The surface covered by the binder is a largely helical face of a bacterial PatA-like N-terminal domain-containing protein, where hydrophobic side chains lie among polar and acidic ones. The binder is a helical miniprotein of 92 residues. All structures and changes in binding described here are computed predictions, and none has been measured.

Target sequence: MNQFSAAEILQMSCLSQRSGRFTFKSSRGNSEIYLQHGSVRHAIYGSLEGEAAVAEIFRWRQGRFYFEEGIISQVQTVDRPWPHLLIDNLQKFDETLELAGG

Starting binder sequence: NLYAFAKYFADPKRRKKMKKIAKKYPEFAKAIREILELGFEKAKKKKLSKEERKQYKKLKKKAYKAVKEADKDEEEAEILYTLWVFVRKLVN

Predicted starting complex, target first:
């Protein structure tokens, strides 16, 4: 079982302006996140899509992942800039850590 | 990781933009400097005091607010986020 941080993987991929599809495989299930020129365009986790799917995937710490360069989503369910998208999720994560540490 | 952070901020265009950001977001710039100092204190003495942790919590709120309120200039929001995440790792 590989350890990873979906949050760090997303940030690095957005900074590098990558285009393609991440597939994440974890004990919670499988998910996909589609990037185009460093922007998150679409995400899927079970019945969740878009920002709701990103919020669930953001917390994942274990599993496997791989990236398929150039696979582009035909739909757009996320259209916020990636820093705004990720900052909300990072803040919620910090609030969880503060409660656990309090 | 530290290498990726160093390469990101080595770009002269980003350094120039960082100077503009410090003027445009002075509360964020001040918070980042104070958090960086807390990070050096933690590295030096291994643990921050309860008072320093309380200070960090207040500074953290300012950092989050600034990233959320960044203009639609995506590069500014990107730089704010990336800088915040870096100093956050030094203290968290």
């Amino acid at each position: 079982m590989n350890q990873f941080s979906a949050a760090e993987i997303l940030q690095m991929s957005c900074l590098s302006q990558r285009s393609g599809r991440f597939t994440f495989k974890s004990s919670r299930g499988n998910s996909e996140i589609y990037l185009q020129h460093g922007s998150v365009r679409h995400a899927i986790y079970g019945s969740l899509e878009g920002e709701a799917a990103v919020a669930e995937i953001f917390r994942w710490r274990q599993g496997r992942f791989y990236f398929e360069e150039g696979i582009i989503s035909q739909v757009q369910t996320v259209d916020r800039p990636w820093p705004h998208l990720l900052i909300d999720n990072l803040q919620k994560f910090d609030e969880t850590l503060e409660l656990a540490g309090g | 990781n530290l290498y990726a952070f160093a390469k990101y901020f080595a770009d002269p265009k980003r350094r120039k933009k960082m100077k503009k950001i410090a003027k445009k977001y002075p509360e964020f710039a001040k918070a980042i400097r104070e958090i960086l100092e807390l990070g050096f204190e933690k590295a030096k003495k291994k643990k921050l005091s309860k008072e320093e942790r309380k200070q960090y919590k207040k500074l953290k709120k300012k950092a989050y607010k600034a990233v959320k309120e960044a203009d639609k200039d995506e590069e500014e929001a990107e730089i704010l986020y990336t800088l915040w995440v870096f100093v956050r790792k030094l203290v968290n």

The binder meets the target mainly through its fourth and fifth helices. Each mutant is built on, and compared with, the best design so far, termed the current lead. Replacements always refer to the binder, and target residues are identified as such.

The first mutant, p.Tyr64Lys, alters a fourth-helix tyrosine that lies against target Ile87, Leu90, Gln91 and Asp94, hydrogen bonding to Asp94 and the Leu90 backbone. Swap in lysine and the binder is predicted to end up far weaker. No reliable bound arrangement emerges. Although lysine could pair with the aspartate, its flexible chain probably cannot replace the broad packing surface of the ring.

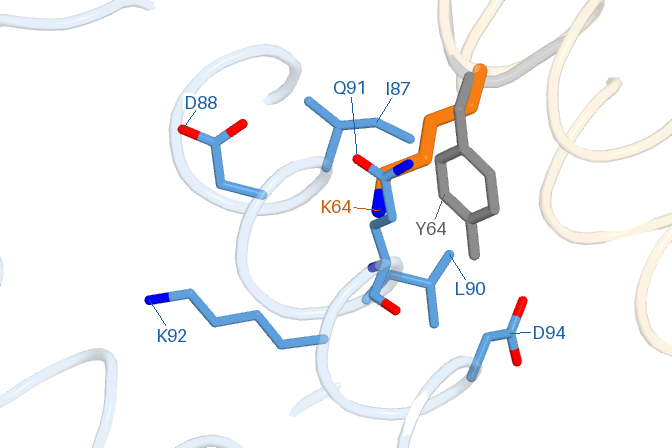
The p.Tyr64Lys mutant laid onto the earlier design's pose, with the old side chain in gray, the new one in orange and target residues, including Ile87, Leu90, Gln91 and Asp94, in blue. Throughout, dashed lines are the polar contacts of just the one model drawn; a bond that most other predictions lack is treated as absent in the text.

In p.Asp71Phe+p.Glu78Trp, the residues replaced are a loop aspartate that grazes target His84 and a fifth-helix glutamate resting on target Leu15 and Trp82. Should both replacements be made, recognition of the target is expected to deteriorate. Phe71 packs on target Pro83, His84 and Ile87, and Trp78 extends to target Gln11, Cys14 and Leu86. However, binder Glu74 and Ala77 lose packing, and Lys60 loses its salt bridge to target Asp94. The added bulk may disturb the surrounding fit.

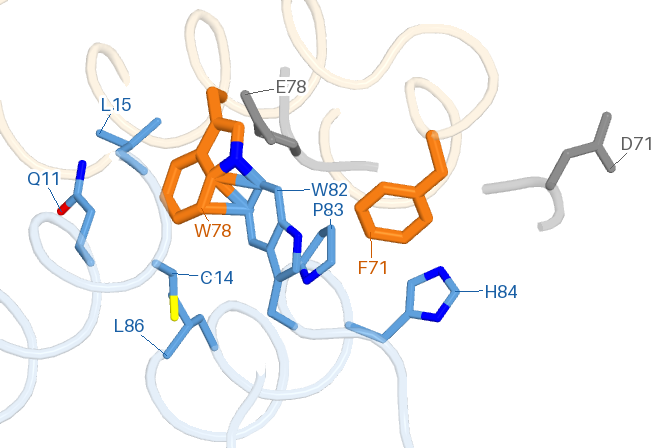
Close-up of p.Asp71Phe+p.Glu78Trp with target Gln11, Leu15, Trp82, Pro83 and His84.

The mutant p.Thr82Tyr enlarges a fifth-helix residue that only brushes target Gln11, Leu15 and Trp82. Its predicted effect on binding is neutral. The new ring packs on target Leu15, but binder Ala77 parts from target His84 and binder Tyr81 from target Leu90, so gain and loss may cancel.

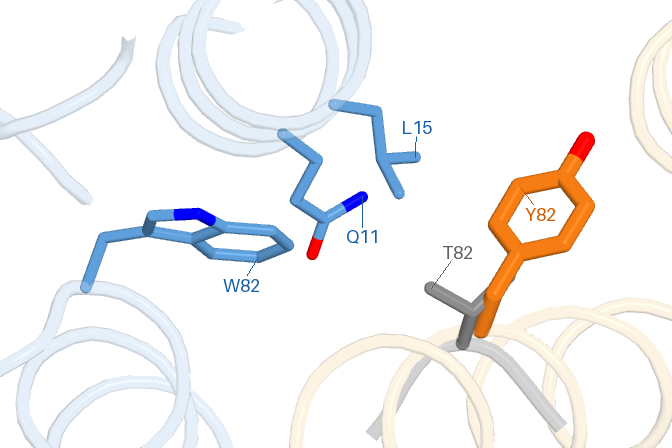
Close-up of p.Thr82Tyr with target Gln11, Leu15 and Trp82.

Three leucines enter with p.Val67Leu+p.Glu74Leu+p.Val85Leu. Binder Val67 packs on target Ile87, Glu74 rests on target Pro81, and Val85 lightly touches target Gln11 and Leu90. This combination is computed to be highly unfavorable for binding, and the complex cannot be modelled with confidence. Enlarging the valines may crowd the interface, but no single replacement can be blamed.

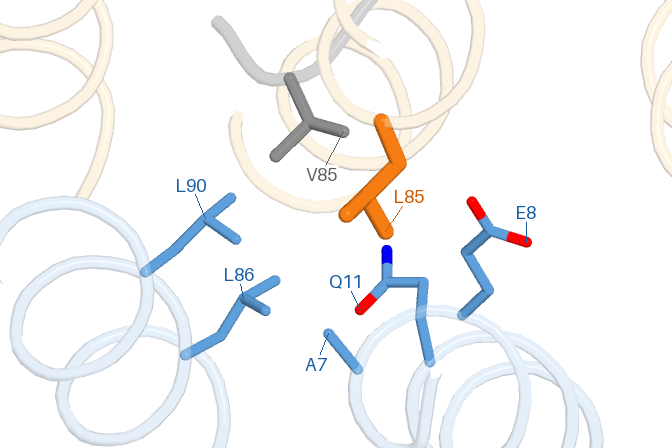
Close-up of p.Val85Leu with target Glu8, Gln11, Leu86 and Leu90.

With p.Tyr64Arg, the tyrosine spanning target Ile87, Leu90, Gln91 and Asp94 gives way to arginine. For this binder, predicted association is strongly disfavored relative to the current lead, and no dependable pose is found. Even a flat, positively charged group able to donate hydrogen bonds appears to be a poor substitute for the aromatic ring.

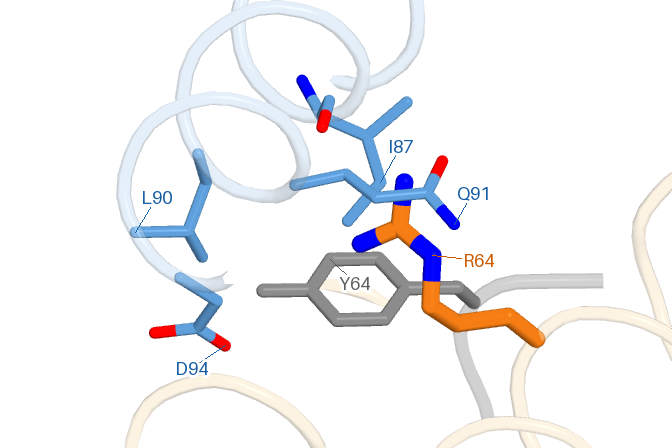
The p.Tyr64Arg mutant laid onto the earlier design's pose, with target Ile87, Leu90, Gln91 and Asp94.

The mutant p.Tyr64Gln+p.Glu78Leu+p.Arg88Lys changes that same tyrosine, the glutamate on target Leu15 and Trp82, and a fifth-helix arginine that packs on target Leu90 and forms a salt bridge with target Asp94. Swap these in and the modelled binder ends up much weaker, without a credible placement on the target. Losing Tyr64 could suffice to explain this, so little is learned about the other two positions.

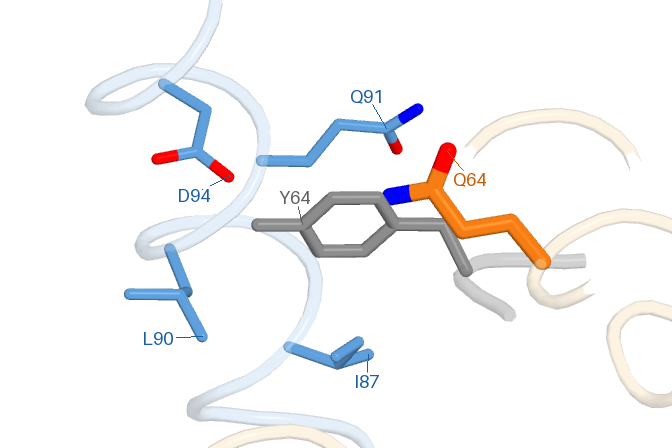
The p.Tyr64Gln replacement, laid onto the earlier design's pose, with target Ile87, Leu90, Gln91 and Asp94.

In p.Lys17Leu+p.Glu74Gln, a second-helix lysine with no lasting target contact is replaced along with the glutamate on target Pro81. Should both changes be made, recognition is predicted to improve, and this mutant becomes the current lead. Gln74 packs on target Pro81 and Pro83, while Leu17 remains clear of the target. Binder Glu78 and Thr82 gain hydrogen bonds to target Trp82 and Gln11, respectively, although Ala77 and Tyr81 lose some packing. A neutral amide may sit more comfortably against prolines than a carboxylate does, but its contribution is not isolated.

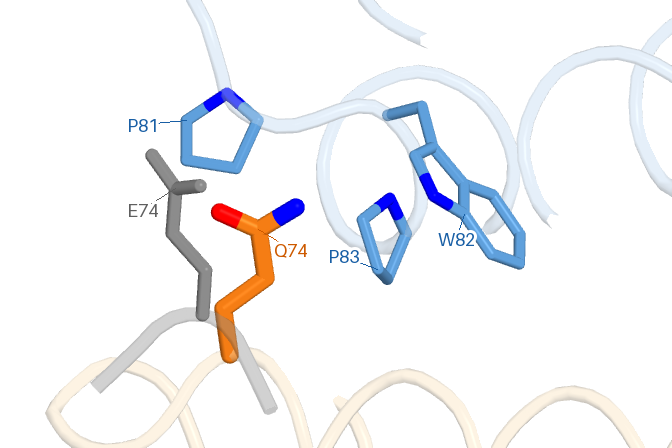
Close-up of p.Glu74Gln with target Pro81, Trp82 and Pro83.

The mutant p.Trp84Tyr concerns a fifth-helix tryptophan in marginal contact with target Ile87, Leu90 and Asp94. Its effect on binding, judged against the current lead, is a predicted improvement, and it is carried forward. Tyr84 packs on target Ile87 and Leu90 and hydrogen bonds to Asp94. Binder Asp71 also gains a hydrogen bond to target His84, whereas binder Tyr64 releases target Leu90 and binder Lys60 loses its bridge to target Asp94. The smaller ring seems to fit the hydrophobic patch better while bringing a hydroxyl to the neighboring carboxylate.

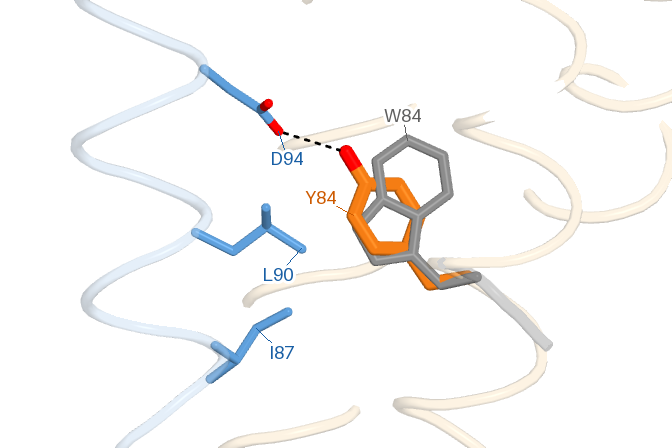
Close-up of p.Trp84Tyr with target Ile87, Leu90 and Asp94.

Neither residue altered in p.Lys42Ala+p.Val91Ile, in the third and fifth helices respectively, makes sustained contact with the target. The pair is computed to be neutral for binding and is not retained. The new side chains likewise stay off the target, consistent with an unchanged interface.

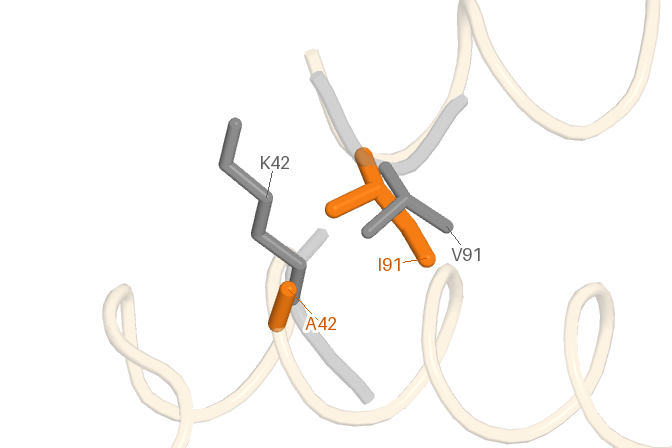
Close-up of p.Lys42Ala+p.Val91Ile, with no target residue near enough to be drawn.

The mutant p.Phe5His+p.Tyr84Asn+p.Lys89Leu replaces a first-helix phenylalanine that skims target Gln11 and Met12, the newly installed tyrosine on target Ile87, Leu90 and Asp94, and a fifth-helix lysine paired with target Glu8. For this binder, predicted association is disfavored relative to the current lead. His5 hydrogen bonds to target Gln11, but Asn84 keeps only the packing on target Ile87, and Leu89 cannot form the salt bridge. These losses plausibly outweigh the new bond.

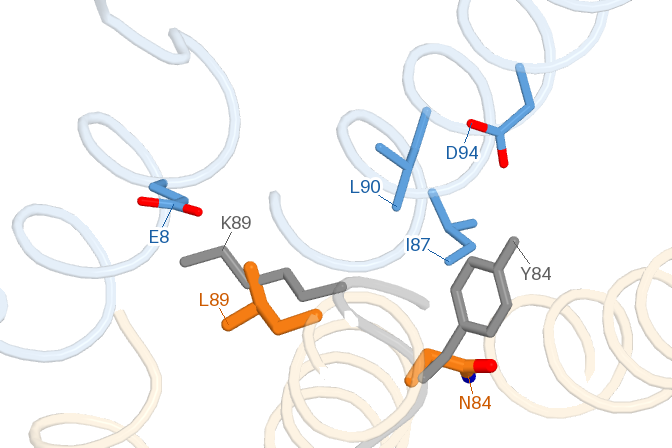
Close-up of p.Tyr84Asn+p.Lys89Leu with target Glu8, Ile87, Leu90 and Asp94.

Taken alone, p.Lys42Ala shortens the third-helix lysine that lies away from the target. Swap it in and the mutant is expected to bind much like the current lead. Alanine makes no stable contact either, suggesting that this side chain contributes little to recognition.

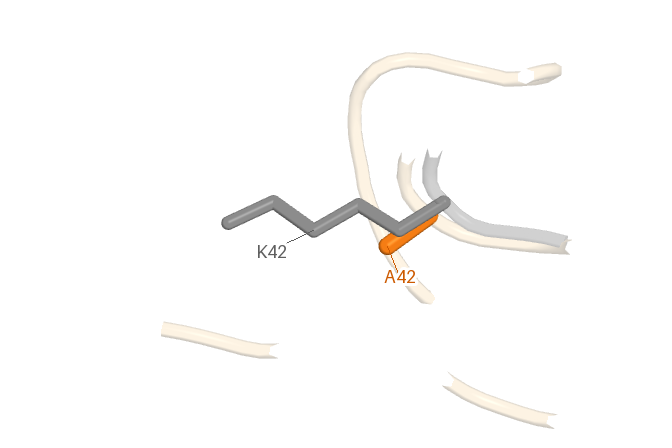
Close-up of p.Lys42Ala, with no target residue within drawing range.

In p.Asp11Asn+p.Lys42Ala, the same replacement is joined by one at a loop aspartate, also without persistent target contact. Should both be made, predicted recognition continues essentially unaltered. Neither new residue engages the target, and removing these opposite charges seems to matter little.

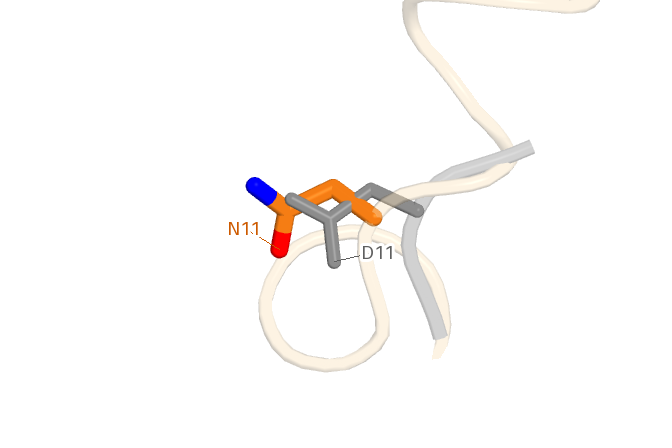
Close-up of p.Asp11Asn, with no target residue close enough to appear.

The single mutant p.Val91Ile adds a methylene group to the noncontacting valine near the binder's C-terminus. Its computed effect on binding is a reduction. Ile91 still does not engage the target, though binder Lys57 loses its packing on target Glu98. The contacts do not explain why this replacement is tolerated alongside p.Lys42Ala but not alone.

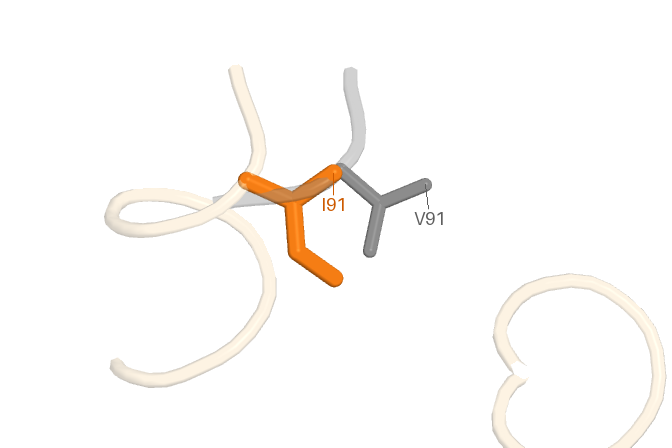
Close-up of p.Val91Ile, with no target residue near enough to be shown.

The mutant p.Leu17Lys+p.Lys42Ala+p.Asp71Lys restores the original residue at position 17, shortens Lys42 and reverses the charge of a loop aspartate. Only the aspartate contacts the target, through a hydrogen bond to its His84. The combination is predicted to be favorable for binding and becomes the current lead. Lys71 merely grazes target His84, which now hydrogen bonds to the backbone of binder Ala70, while binder Tyr84 loses its packing on target Ile87. The loop may settle more favorably, and added positive charge may suit this acidic surface. Since p.Lys42Ala is neutral alone, the other replacements are the likelier contributors, but they are not separated.

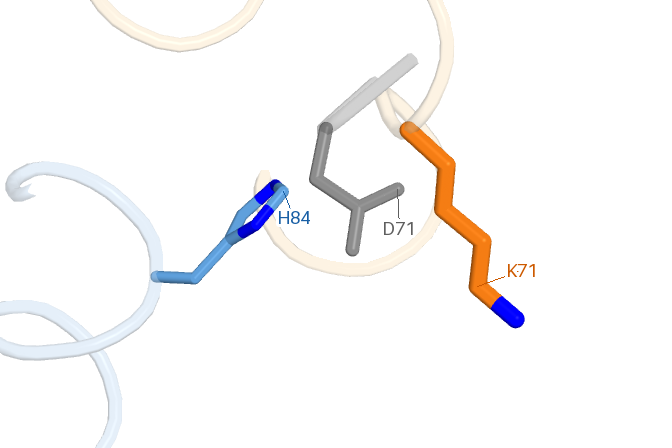
Close-up of p.Asp71Lys with target His84.

With p.Tyr81Ala, the ring is removed from a fifth-helix residue packed against target Gln11, Trp82, Leu86, Ile87 and Leu90. For this binder, predicted association is heavily disfavored relative to the current lead. Ala81 touches target Pro83 and Ile87 and makes a backbone hydrogen bond to target Gln11, but no longer reaches Trp82, Leu86 or Leu90. A methyl group probably leaves the hydrophobic center of the site underfilled.

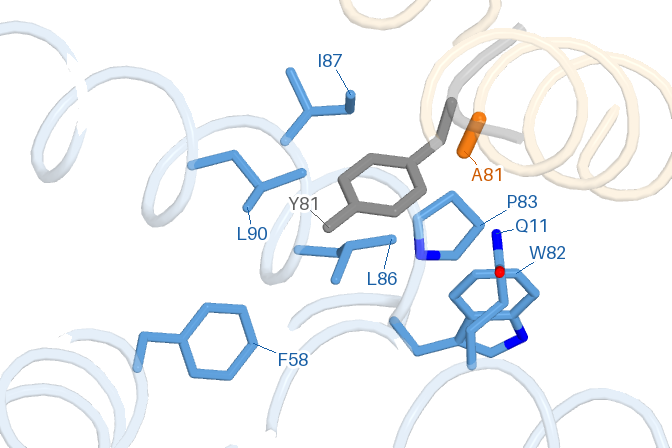
Close-up of p.Tyr81Ala with target Gln11, Trp82, Pro83, Leu86, Ile87 and Leu90.

The replacements in p.Gln74Glu+p.Tyr84Phe+p.Lys89Arg are all conservative. Binder Gln74 rests on target Pro81, Tyr84 packs on target Leu90 and hydrogen bonds to Asp94, and Lys89 pairs with target Glu8. Swap them in and the binder is predicted to end up weaker. Glu74 keeps its proline contact and Arg89 its salt bridge, while Phe84 packs on target Ile87 and Leu90 but has no hydroxyl for Asp94. The hydrogen bonds from binder Glu78 and Thr82, which appeared with Gln74, also vanish. The missing hydroxyl and the restored negative charge are both plausible causes.

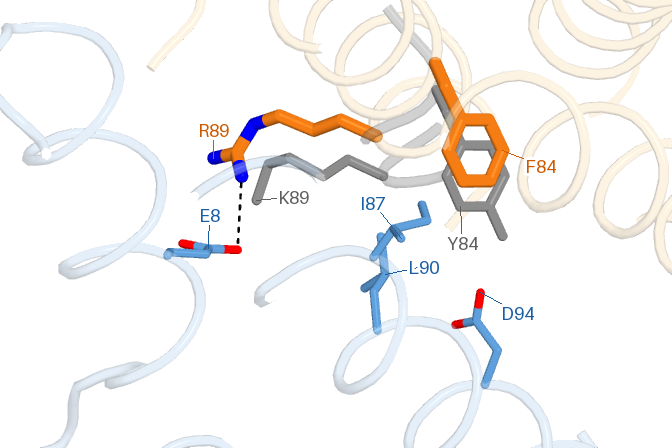
Close-up of p.Tyr84Phe+p.Lys89Arg with target Glu8, Ile87, Leu90 and Asp94.

In p.Tyr81Ala+p.Thr82Asn+p.Val91Leu, the tyrosine on target Trp82, Leu86 and their neighbors is changed together with the threonine bonded to target Gln11 and the noncontacting Val91. Should all three replacements be made, recognition is expected to deteriorate sharply. No trustworthy complex is obtained. The absence of the Tyr81 ring, already costly alone, is the most probable cause.

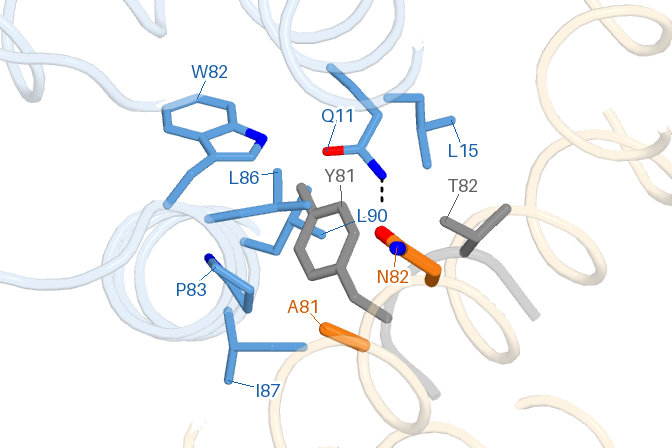
Close-up of p.Tyr81Ala+p.Thr82Asn with target Gln11, Leu15, Trp82, Leu86, Ile87 and Leu90.

The best design overall therefore differs from the start by p.Lys42Ala+p.Asp71Lys+p.Glu74Gln+p.Trp84Tyr. It is predicted to bind far better than the starting binder, and its interface is modelled with confidence.

Final binder sequence: NLYAFAKYFADPKRRKKMKKIAKKYPEFAKAIREILELGFEAAKKKKLSKEERKQYKKLKKKAYKAVKEAKKDQEEAEILYTLYVFVRKLVN

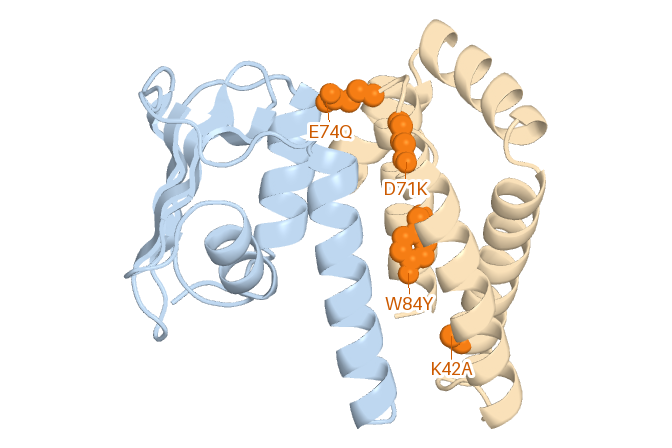
The whole final complex, with the target in pale blue, the binder in pale orange and side chains that differ from the start as orange spheres.

Against this target, the predictions favor an interface carried by three binder tyrosines. Tyr81 supplies a large ring for the hydrophobic patch formed by target Trp82, Leu86, Ile87 and Leu90. Tyr64 and Tyr84 each combine packing, on target Ile87 and Leu90 respectively, with a hydrogen bond to target Asp94. Around them, basic binder residues meet target carboxylates, with Lys60 at Glu98, Lys68 at Asp88, Arg88 at Asp94 and Lys89 at Glu8. Glutamine at binder position 74 and lysine at 71 also appear preferable to acidic residues, although that evidence comes only from combined mutants.

The predictions weigh most heavily against replacing binder Tyr64 with a flexible polar or basic side chain, or truncating Tyr81. At binder position 84, they prefer tyrosine to the larger tryptophan and, less certainly, to phenylalanine or asparagine. Extra hydrophobic bulk brings no predicted gain at binder position 82, at 71 and 78 together, or at 67, 74 and 85 together, which suggests that this surface rewards well-fitted rings with polar partners more than sheer size.